Designing an antibody Fv against a RelE family toxin

A lysine on one of the target's loops sits among a tyrosine and two aspartates of the starting antibody, beside a stretch of leucines and aromatic residues. The target is the RelE family toxin component of a toxin-antitoxin system from the Microgenomates group. All structures and changes in binding here are predictions, not measurements.

Target sequence: MKVIYHPEVDKTIRDLSNKENSRVVKVVDFFESSKFLLDQKYLKKIMKGLWELRAGRYRLLFGISGGNAIVTRLFLKKTQKTPDREIKLAIKRLNEYEQ

Starting Fv: VH: EVQLQESGPSLVKPSQTLSLTCSVTGDSSNIIYWNWIRKFPGNKLEYMGYIYDDGDITYSPSLKSRISITRDTSKNQHYLQLNSVTSEDTATYYCASMGGSGDDARIYWGQGTTLTVSS VL: DIVMTQSHKFMSTSVGHRVSITCKASQDIDQFLAWYQQKPGQSPKLLIYWAYDRYTGVPDRFTGSGSGTDFTLTISNVQSEDLADYFCQQRSGDIRTFGGGTKLEIK

Predicted structure:
Amino acid sequence: MKVIYHPEVDKTIRDLSNKENSRVVKVVDFFESSKFLLDQKYLKKIMKGLWELRAGRYRLLFGISGGNAIVTRLFLKKTQKTPDREIKLAIKRLNEYEQ
Amino acid sequence: EVQLQESGPSLVKPSQTLSLTCSVTGDSSNIIYWNWIRKFPGNKLEYMGYIYDDGDITYSPSLKSRISITRDTSKNQHYLQLNSVTSEDTATYYCASMGGSGDDARIYWGQGTTLTVSS
Amino acid sequence: DIVMTQSHKFMSTSVGHRVSITCKASQDIDQFLAWYQQKPGQSPKLLIYWAYDRYTGVPDRFTGSGSGTDFTLTISNVQSEDLADYFCQQRSGDIRTFGGGTKLEIK
Repeated sequence: MKVIYHPEVDKTIRDLSNKENSRVVKVVDFFESSKFLLDQKYLKKIMKGLWELRAGRYRLLFGISGGNAIVTRLFLKKTQKTPDREIKLAIKRLNEYEQ
Repeated sequence: EVQLQESGPSLVKPSQTLSLTCSVTGDSSNIIYWNWIRKFPGNKLEYMGYIYDDGDITYSPSLKSRISITRDTSKNQHYLQLNSVTSEDTATYYCASMGGSGDDARIYWGQGTTLTVSS
Repeated sequence: DIVMTQSHKFMSTSVGHRVSITCKASQDIDQFLAWYQQKPGQSPKLLIYWAYDRYTGVPDRFTGSGSGTDFTLTISNVQSEDLADYFCQQRSGDIRTFGGGTKLEIK
């Protein structure tokens, strides 16, 4: 299973500081190697077809398409709850890959 | 490949502190976290706690007041301390880890060490 | 804590037969369920994770099923080396918890 980034997420990753980028990449590497063996420190189910990777305070929302993890949102979490706006946008972007 | 080995005393008296070491050999660079688990004489398994690659620790709520997990990364060792033990702490103690690279996720377990709490 | 219940402490079967081991969670754990096998004198070994996925090197006669609260490990064509304790484990809560285990005996 490979991790694929939506173009806007890929741009966001490139714009992170070196420290922030390294933290995100490390957790993505953990997911690519361990998949759903990861525990809730790094991985949480948001809803059917949507998961969250957790890299410090950063969150990556993804779904599975074509045997790959498609990361459709990357944001800095400011509260305990994942914002509904991020969930809605993640789902909308996933539809671009499911067709 | 990673190998784990538990070590420590096999007998501890009630009210004392149980102390165990997990020694890690092999390539541990991709290890995500390390666990301590125990198996009671009645065949029940219990997660005690885990320490992550970044140093974060999670303890079982039932043990939180008595347990300490620490590590020495220069020695590739992880330590379990359990204070104020009773006969109910008699068990086989395991360390375990998870990690891997590429498509090769791996779960590693030590052989386990049996510790008896008895006067 | 999420309580995992394996209603049968012991089960007995014969080589070539099929056996199913059940596990019930005290709350919805989705698919965050794993099955472990522990043979006499050995450390536990992961068989199934994500309720359905076989761990590396696990024979296809081991299958997992269920979601939410009710889960089953099925062993088809039981072999003599399948003599072991089988534990379910939830990975949904802050702390992982195990079921009480099911000892599989081979006649």

Antibody residues are marked heavy or light and numbered sequentially along each chain. Each mutant is made from, and compared with, the best design so far, called the working design.

By the model's reckoning, the light Arg91Ala mutant is a stronger binder than the starting Fv. In CDR-L3, the arginine hydrogen-bonds to the backbone of target Leu37, whereas alanine only grazes target Asp39 and Gln40. Light Phe32 also loses its contact with target Lys45. Lost contacts don't explain a gain, but a long, charged side chain may be costly to fit here. This becomes the working design.

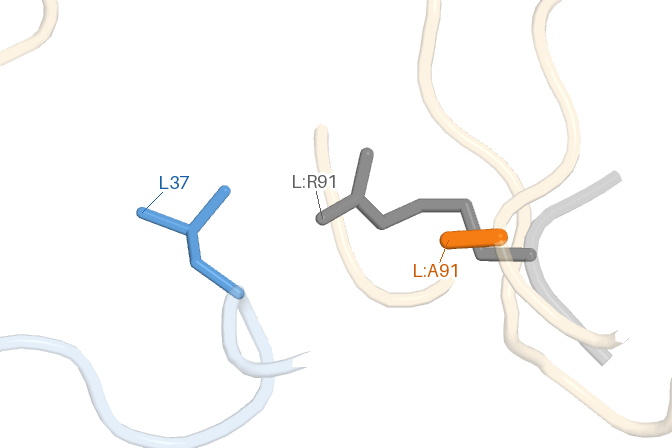
Light Arg91Ala beside target Leu37, with the old side chain gray, the new one orange and the target blue. These views use one predicted model apiece and draw its polar contacts as dashes; the description keeps to bonds found in a majority of the models.

For heavy Ile32Gln, the predicted effect on binding is unfavorable. This CDR-H1 isoleucine rests against target Phe30, Leu38 and Tyr42, and glutamine keeps only Phe30. Heavy Tyr33 and Met98 pick up contacts with that ring, but heavy Asp53 loses several of its own. A polar amide probably suits this hydrophobic patch poorly, and the isoleucine stays.

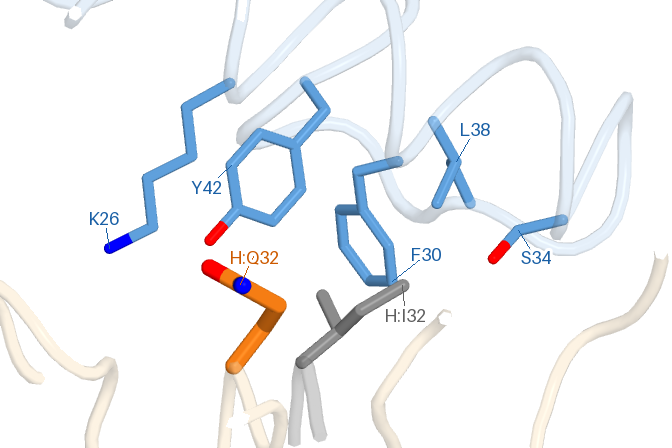
Heavy Ile32Gln with target Phe30, Leu38 and Tyr42.

Consider light Ala91Val, which is expected to worsen binding. Valine reaches target Leu37, and light Phe32 gains contacts with target Phe36 and Leu43, yet the extra packing doesn't pay. Since alanine outperforms both arginine and valine, this position seems to prefer a small side chain.

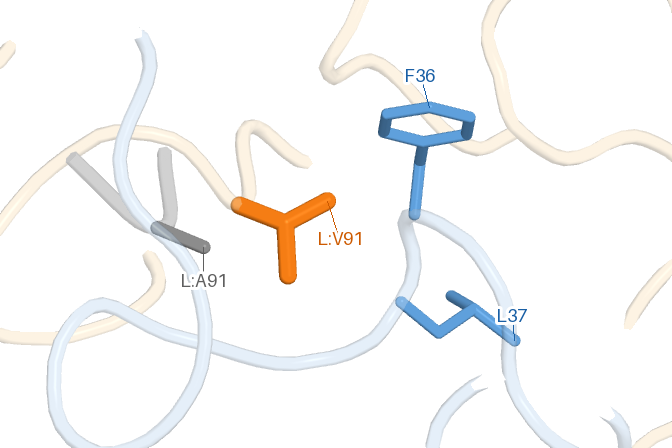
Light Ala91Val near target Phe36 and Leu37.

Introduce heavy Asp53Asn and what you get is a steep decline in predicted binding. The CDR-H2 aspartate forms salt bridges with target Arg23 and Lys26, hydrogen-bonds to Tyr42 and lies against Phe30. Asparagine retains only the last of these, and neighboring heavy Asp54 loses its bridge to target Arg23. The two side chains are nearly the same size, which points to the negative charge as what matters beside this basic part of the helix.

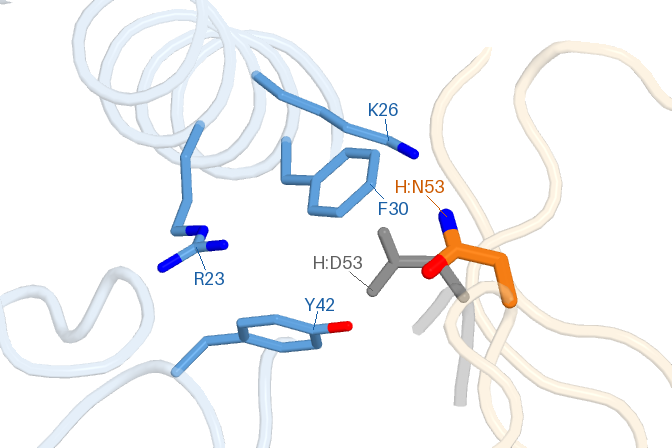
Heavy Asp53Asn with target Arg23, Lys26, Phe30 and Tyr42.

Introducing heavy Tyr50Leu, light Phe32Val and light Tyr49Lys together sharply lowers the modelled affinity. The leucine in CDR-H2 sits more closely against target Asp39 than the tyrosine does. The valine in CDR-L1 trades glancing contacts with target Leu38 and Leu43 for one with Phe36. In the framework, light Tyr49 covers target Phe36 and Leu37, while lysine keeps only Leu37. Heavy Asp53 and Asp54 both let go of target Arg23 as well. Removing aromatic surface may hurt, but this mutant can't apportion the blame, and none of it is kept.

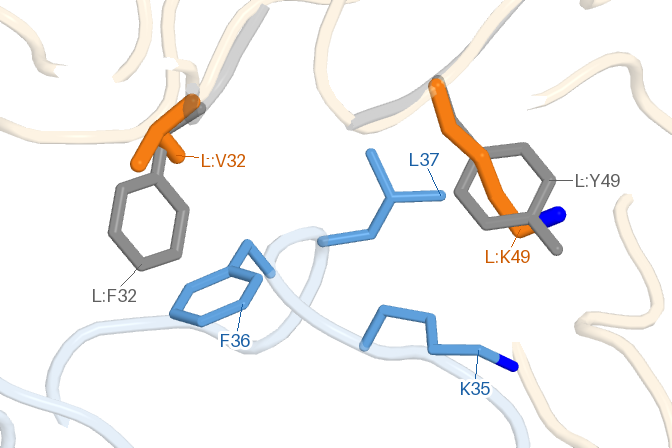
Light Tyr49Lys and Phe32Val near target Lys35, Phe36 and Leu37, with the old binder laid onto the new pose.

The model rates heavy Tyr52Asn a far weaker binder than the working design. This CDR-H2 tyrosine hydrogen-bonds to target Asp39 and lies across Asp39, Lys41 and Tyr42. Asparagine reaches only Tyr42, albeit with a hydrogen bond, and heavy Asp54 loses its salt bridge to target Lys41. New contacts nearby with target Lys26 and Phe30 apparently can't make up for the ring and its hydroxyl.

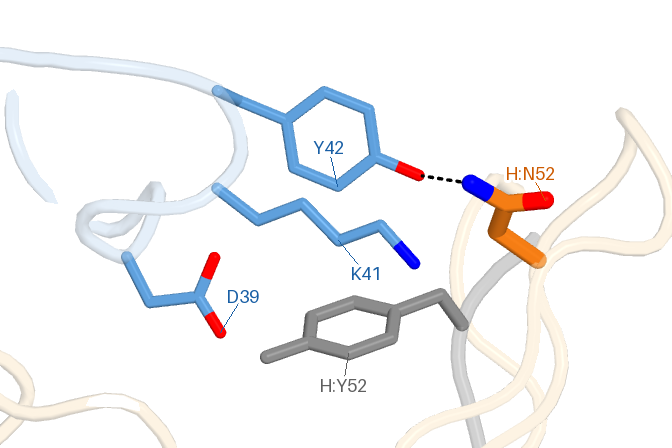
Heavy Tyr52Asn with target Asp39, Lys41 and Tyr42.

When heavy Tyr50Leu is evaluated alone, the computed call is unfavorable. Either side chain merely brushes target Asp39, but heavy Asp53 and Asp54 again lose their bridges to target Arg23, while heavy Met98 gains a contact with target Ser34. The tyrosine may help position CDR-H2. The loss is smaller than in the triple mutant, suggesting that one or both light substitutions add harm there.

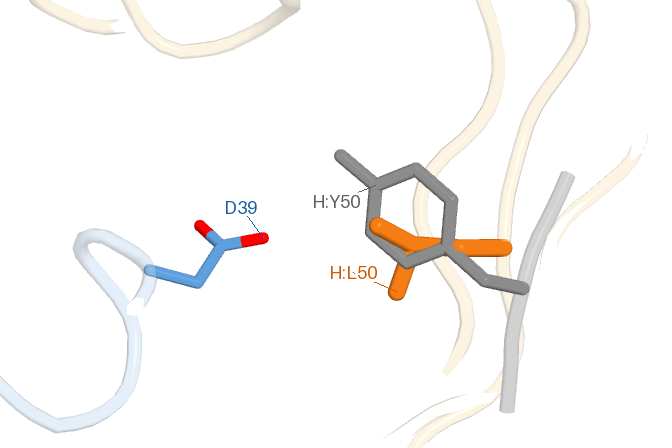
Heavy Tyr50Leu beside target Asp39.

Take heavy Met98Lys, which is predicted to weaken binding greatly. The methionine in CDR-H3 sits against target Leu37. The mutant can't be placed reliably on the target, so its contacts are unknown, but burying a charge against a leucine is a plausible penalty.

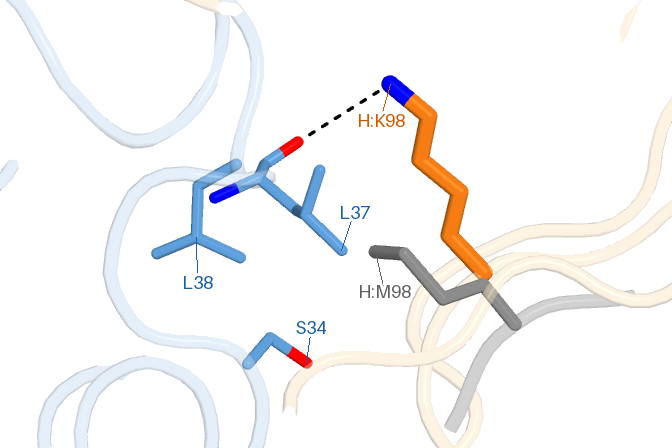
Heavy Met98Lys with target Ser34, Leu37 and Leu38.

Put in heavy Tyr52Ala and you get a decline in modelled binding. Alanine still touches target Lys41 but gives up Asp39 and Tyr42, and heavy Asp53 loses its bridge to target Arg23. The drop is milder than with asparagine, so lost bulk is probably only part of the story. An ill-fitting polar group may cost more than a gap.

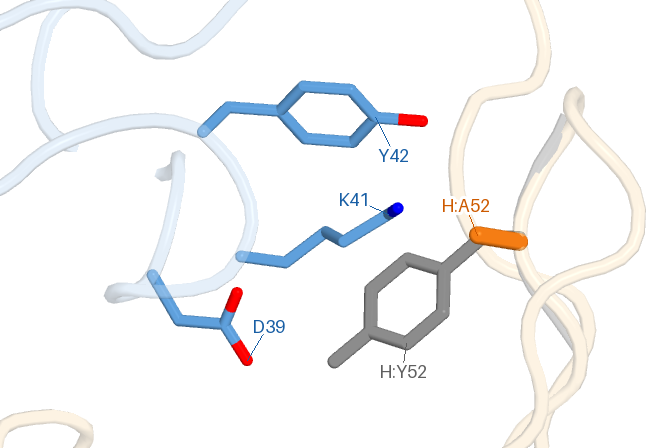
Heavy Tyr52Ala with target Asp39, Lys41 and Tyr42.

Combining heavy Asp53Gly, heavy Gly102Ser and light Tyr49Gly greatly lowers the expected affinity. The new glycines remove the carboxylate that pairs with target Arg23 and Lys26 and the ring that covers target Phe36 and Leu37. Heavy Gly102, in CDR-H3, only skims target Glu32 and Ser33 to begin with. No trustworthy complex emerges, so the two lost side chains are suspects, with neither isolated as the cause.

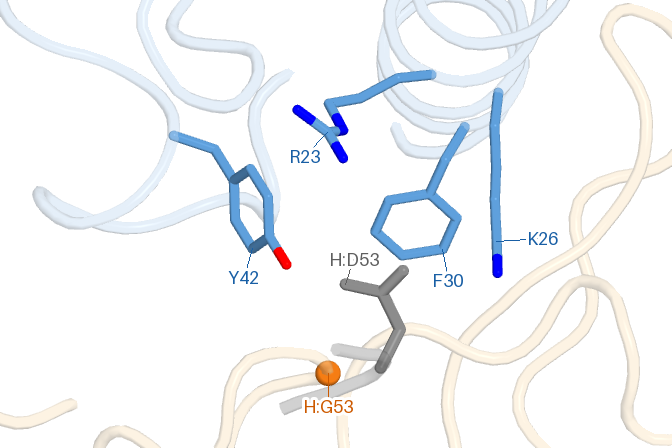
Heavy Asp53Gly with target Arg23, Lys26, Phe30 and Tyr42.

As the model sees it, heavy Tyr52Glu binds much more weakly than the working design. Its placement is too uncertain to read contacts from. Glutamate could in principle pair with target Lys41, but it removes the ring and would put a negative charge near target Asp39, the tyrosine's hydrogen-bond partner.

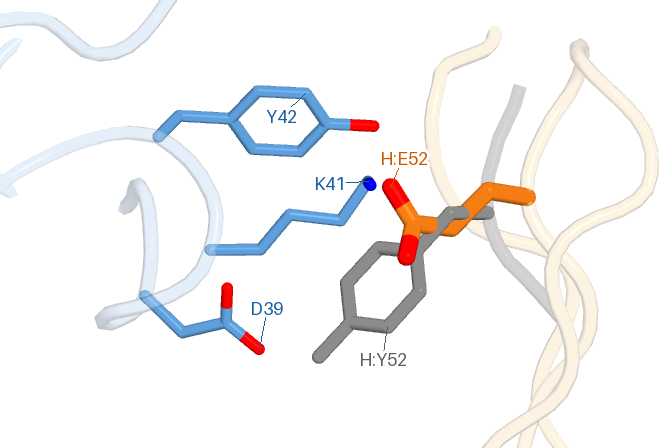
Heavy Tyr52Glu laid onto the earlier design's pose, with target Asp39, Lys41 and Tyr42.

For heavy Tyr52Arg, the prediction is strongly unfavorable. Arginine might seem a natural partner for target Asp39, but it would also sit near target Lys41, and again there is no dependable structure to inspect. With both charges faring badly, a neutral aromatic ring looks the better match for this mixed surface.

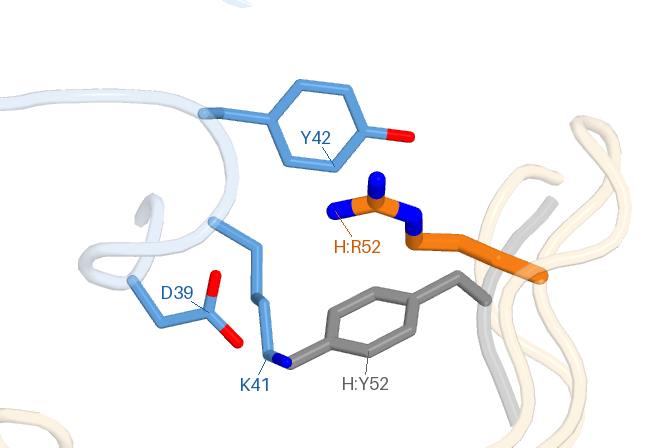
Heavy Tyr52Arg with target Asp39, Lys41 and Tyr42.

Consider heavy Asp54Gln, which is computed to worsen binding by a wide margin. This CDR-H2 aspartate bridges target Arg23 on the helix and Lys41 on the loop. The mutant's binding mode is unresolved, but neutral glutamine can form neither salt bridge, which likely accounts for the loss. The working design still carries only light Arg91Ala.

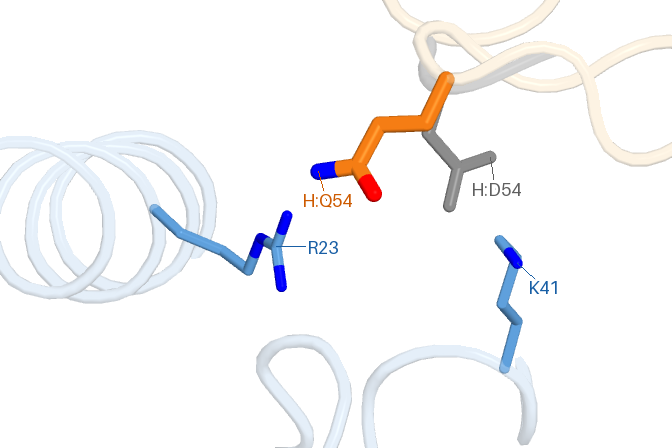
Heavy Asp54Gln with target Arg23 and Lys41.

Introduce heavy Gly100Ser and what you get is an improvement in predicted binding. Glycine and serine alike make only faint contact with target Ser33, so the contacts don't explain it. Serine may restrain the flexible CDR-H3 loop, though that is conjecture. The substitution joins the working design.

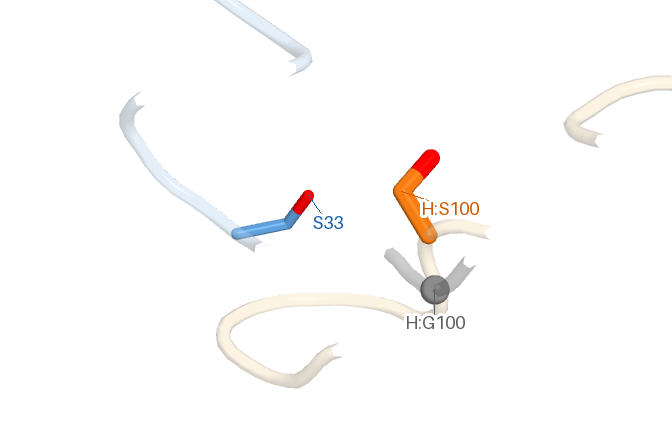
Heavy Gly100Ser beside target Ser33.

Introducing heavy Met98Leu, heavy Asp104Ile and light Phe32Trp together raises the modelled affinity. The leucine holds on to target Leu37 but drops the contact with Leu38 that methionine makes in the current working design. The isoleucine in CDR-H3, like the aspartate, hardly meets target Ser33. The tryptophan lies against target Leu43, whereas phenylalanine now leans on Lys45. A backbone hydrogen bond from heavy Asp103 to target Lys35 disappears. A better hydrophobic fit is possible, but no single substitution can be credited, and all three are kept.

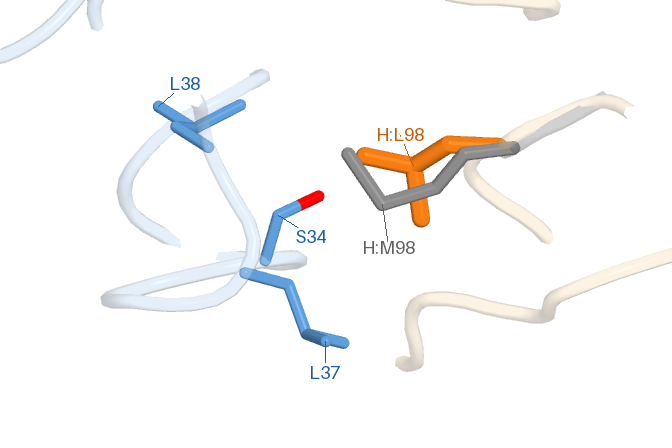
Heavy Met98Leu with target Ser34, Leu37 and Leu38.

The best design overall thus carries light Phe32Trp and Arg91Ala with heavy Met98Leu, Gly100Ser and Asp104Ile. It is predicted to bind far better than the starting Fv, and its interface is modelled with confidence.

Final Fv: VH: EVQLQESGPSLVKPSQTLSLTCSVTGDSSNIIYWNWIRKFPGNKLEYMGYIYDDGDITYSPSLKSRISITRDTSKNQHYLQLNSVTSEDTATYYCASLGSSGDIARIYWGQGTTLTVSS VL: DIVMTQSHKFMSTSVGHRVSITCKASQDIDQWLAWYQQKPGQSPKLLIYWAYDRYTGVPDRFTGSGSGTDFTLTISNVQSEDLADYFCQQASGDIRTFGGGTKLEIK

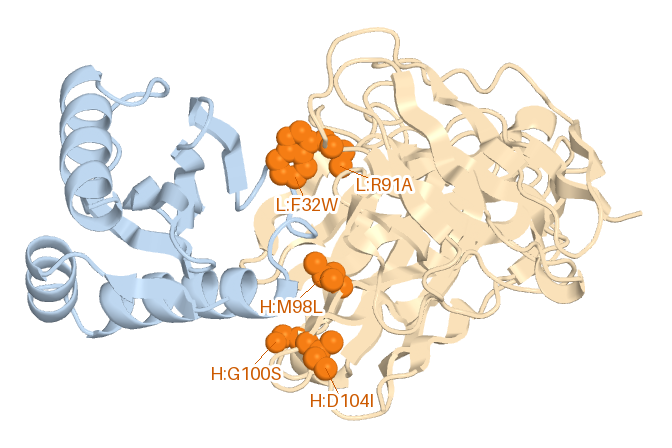
The final complex, with the target pale blue, the binder pale orange and side chains that differ from the start as orange spheres.

Against this target, the predictions favor an acidic CDR-H2 built around a tyrosine. Heavy Asp53 and Asp54 supply negative charge for target Arg23, Lys26 and Lys41, while heavy Tyr52 spans target Asp39, Lys41 and Tyr42, perhaps with support from heavy Tyr50. Heavy Asp56, light Asp30 and light Arg96 add salt bridges that no mutant tests.

They also favor nonpolar side chains over the hydrophobic stretch: heavy Ile32 on target Phe30, Leu38 and Tyr42, and leucine or methionine at heavy 98 on target Leu37. Light Tyr49 and Trp32 provide aromatic cover, though both positions are varied only in combinations. Alanine is preferred at light 91, and serine at heavy 100. The changes to avoid are neutralizing heavy Asp53 or Asp54, swapping heavy Tyr52 for a small or charged residue, putting polar groups against the hydrophobic patch, and adding bulk at light 91.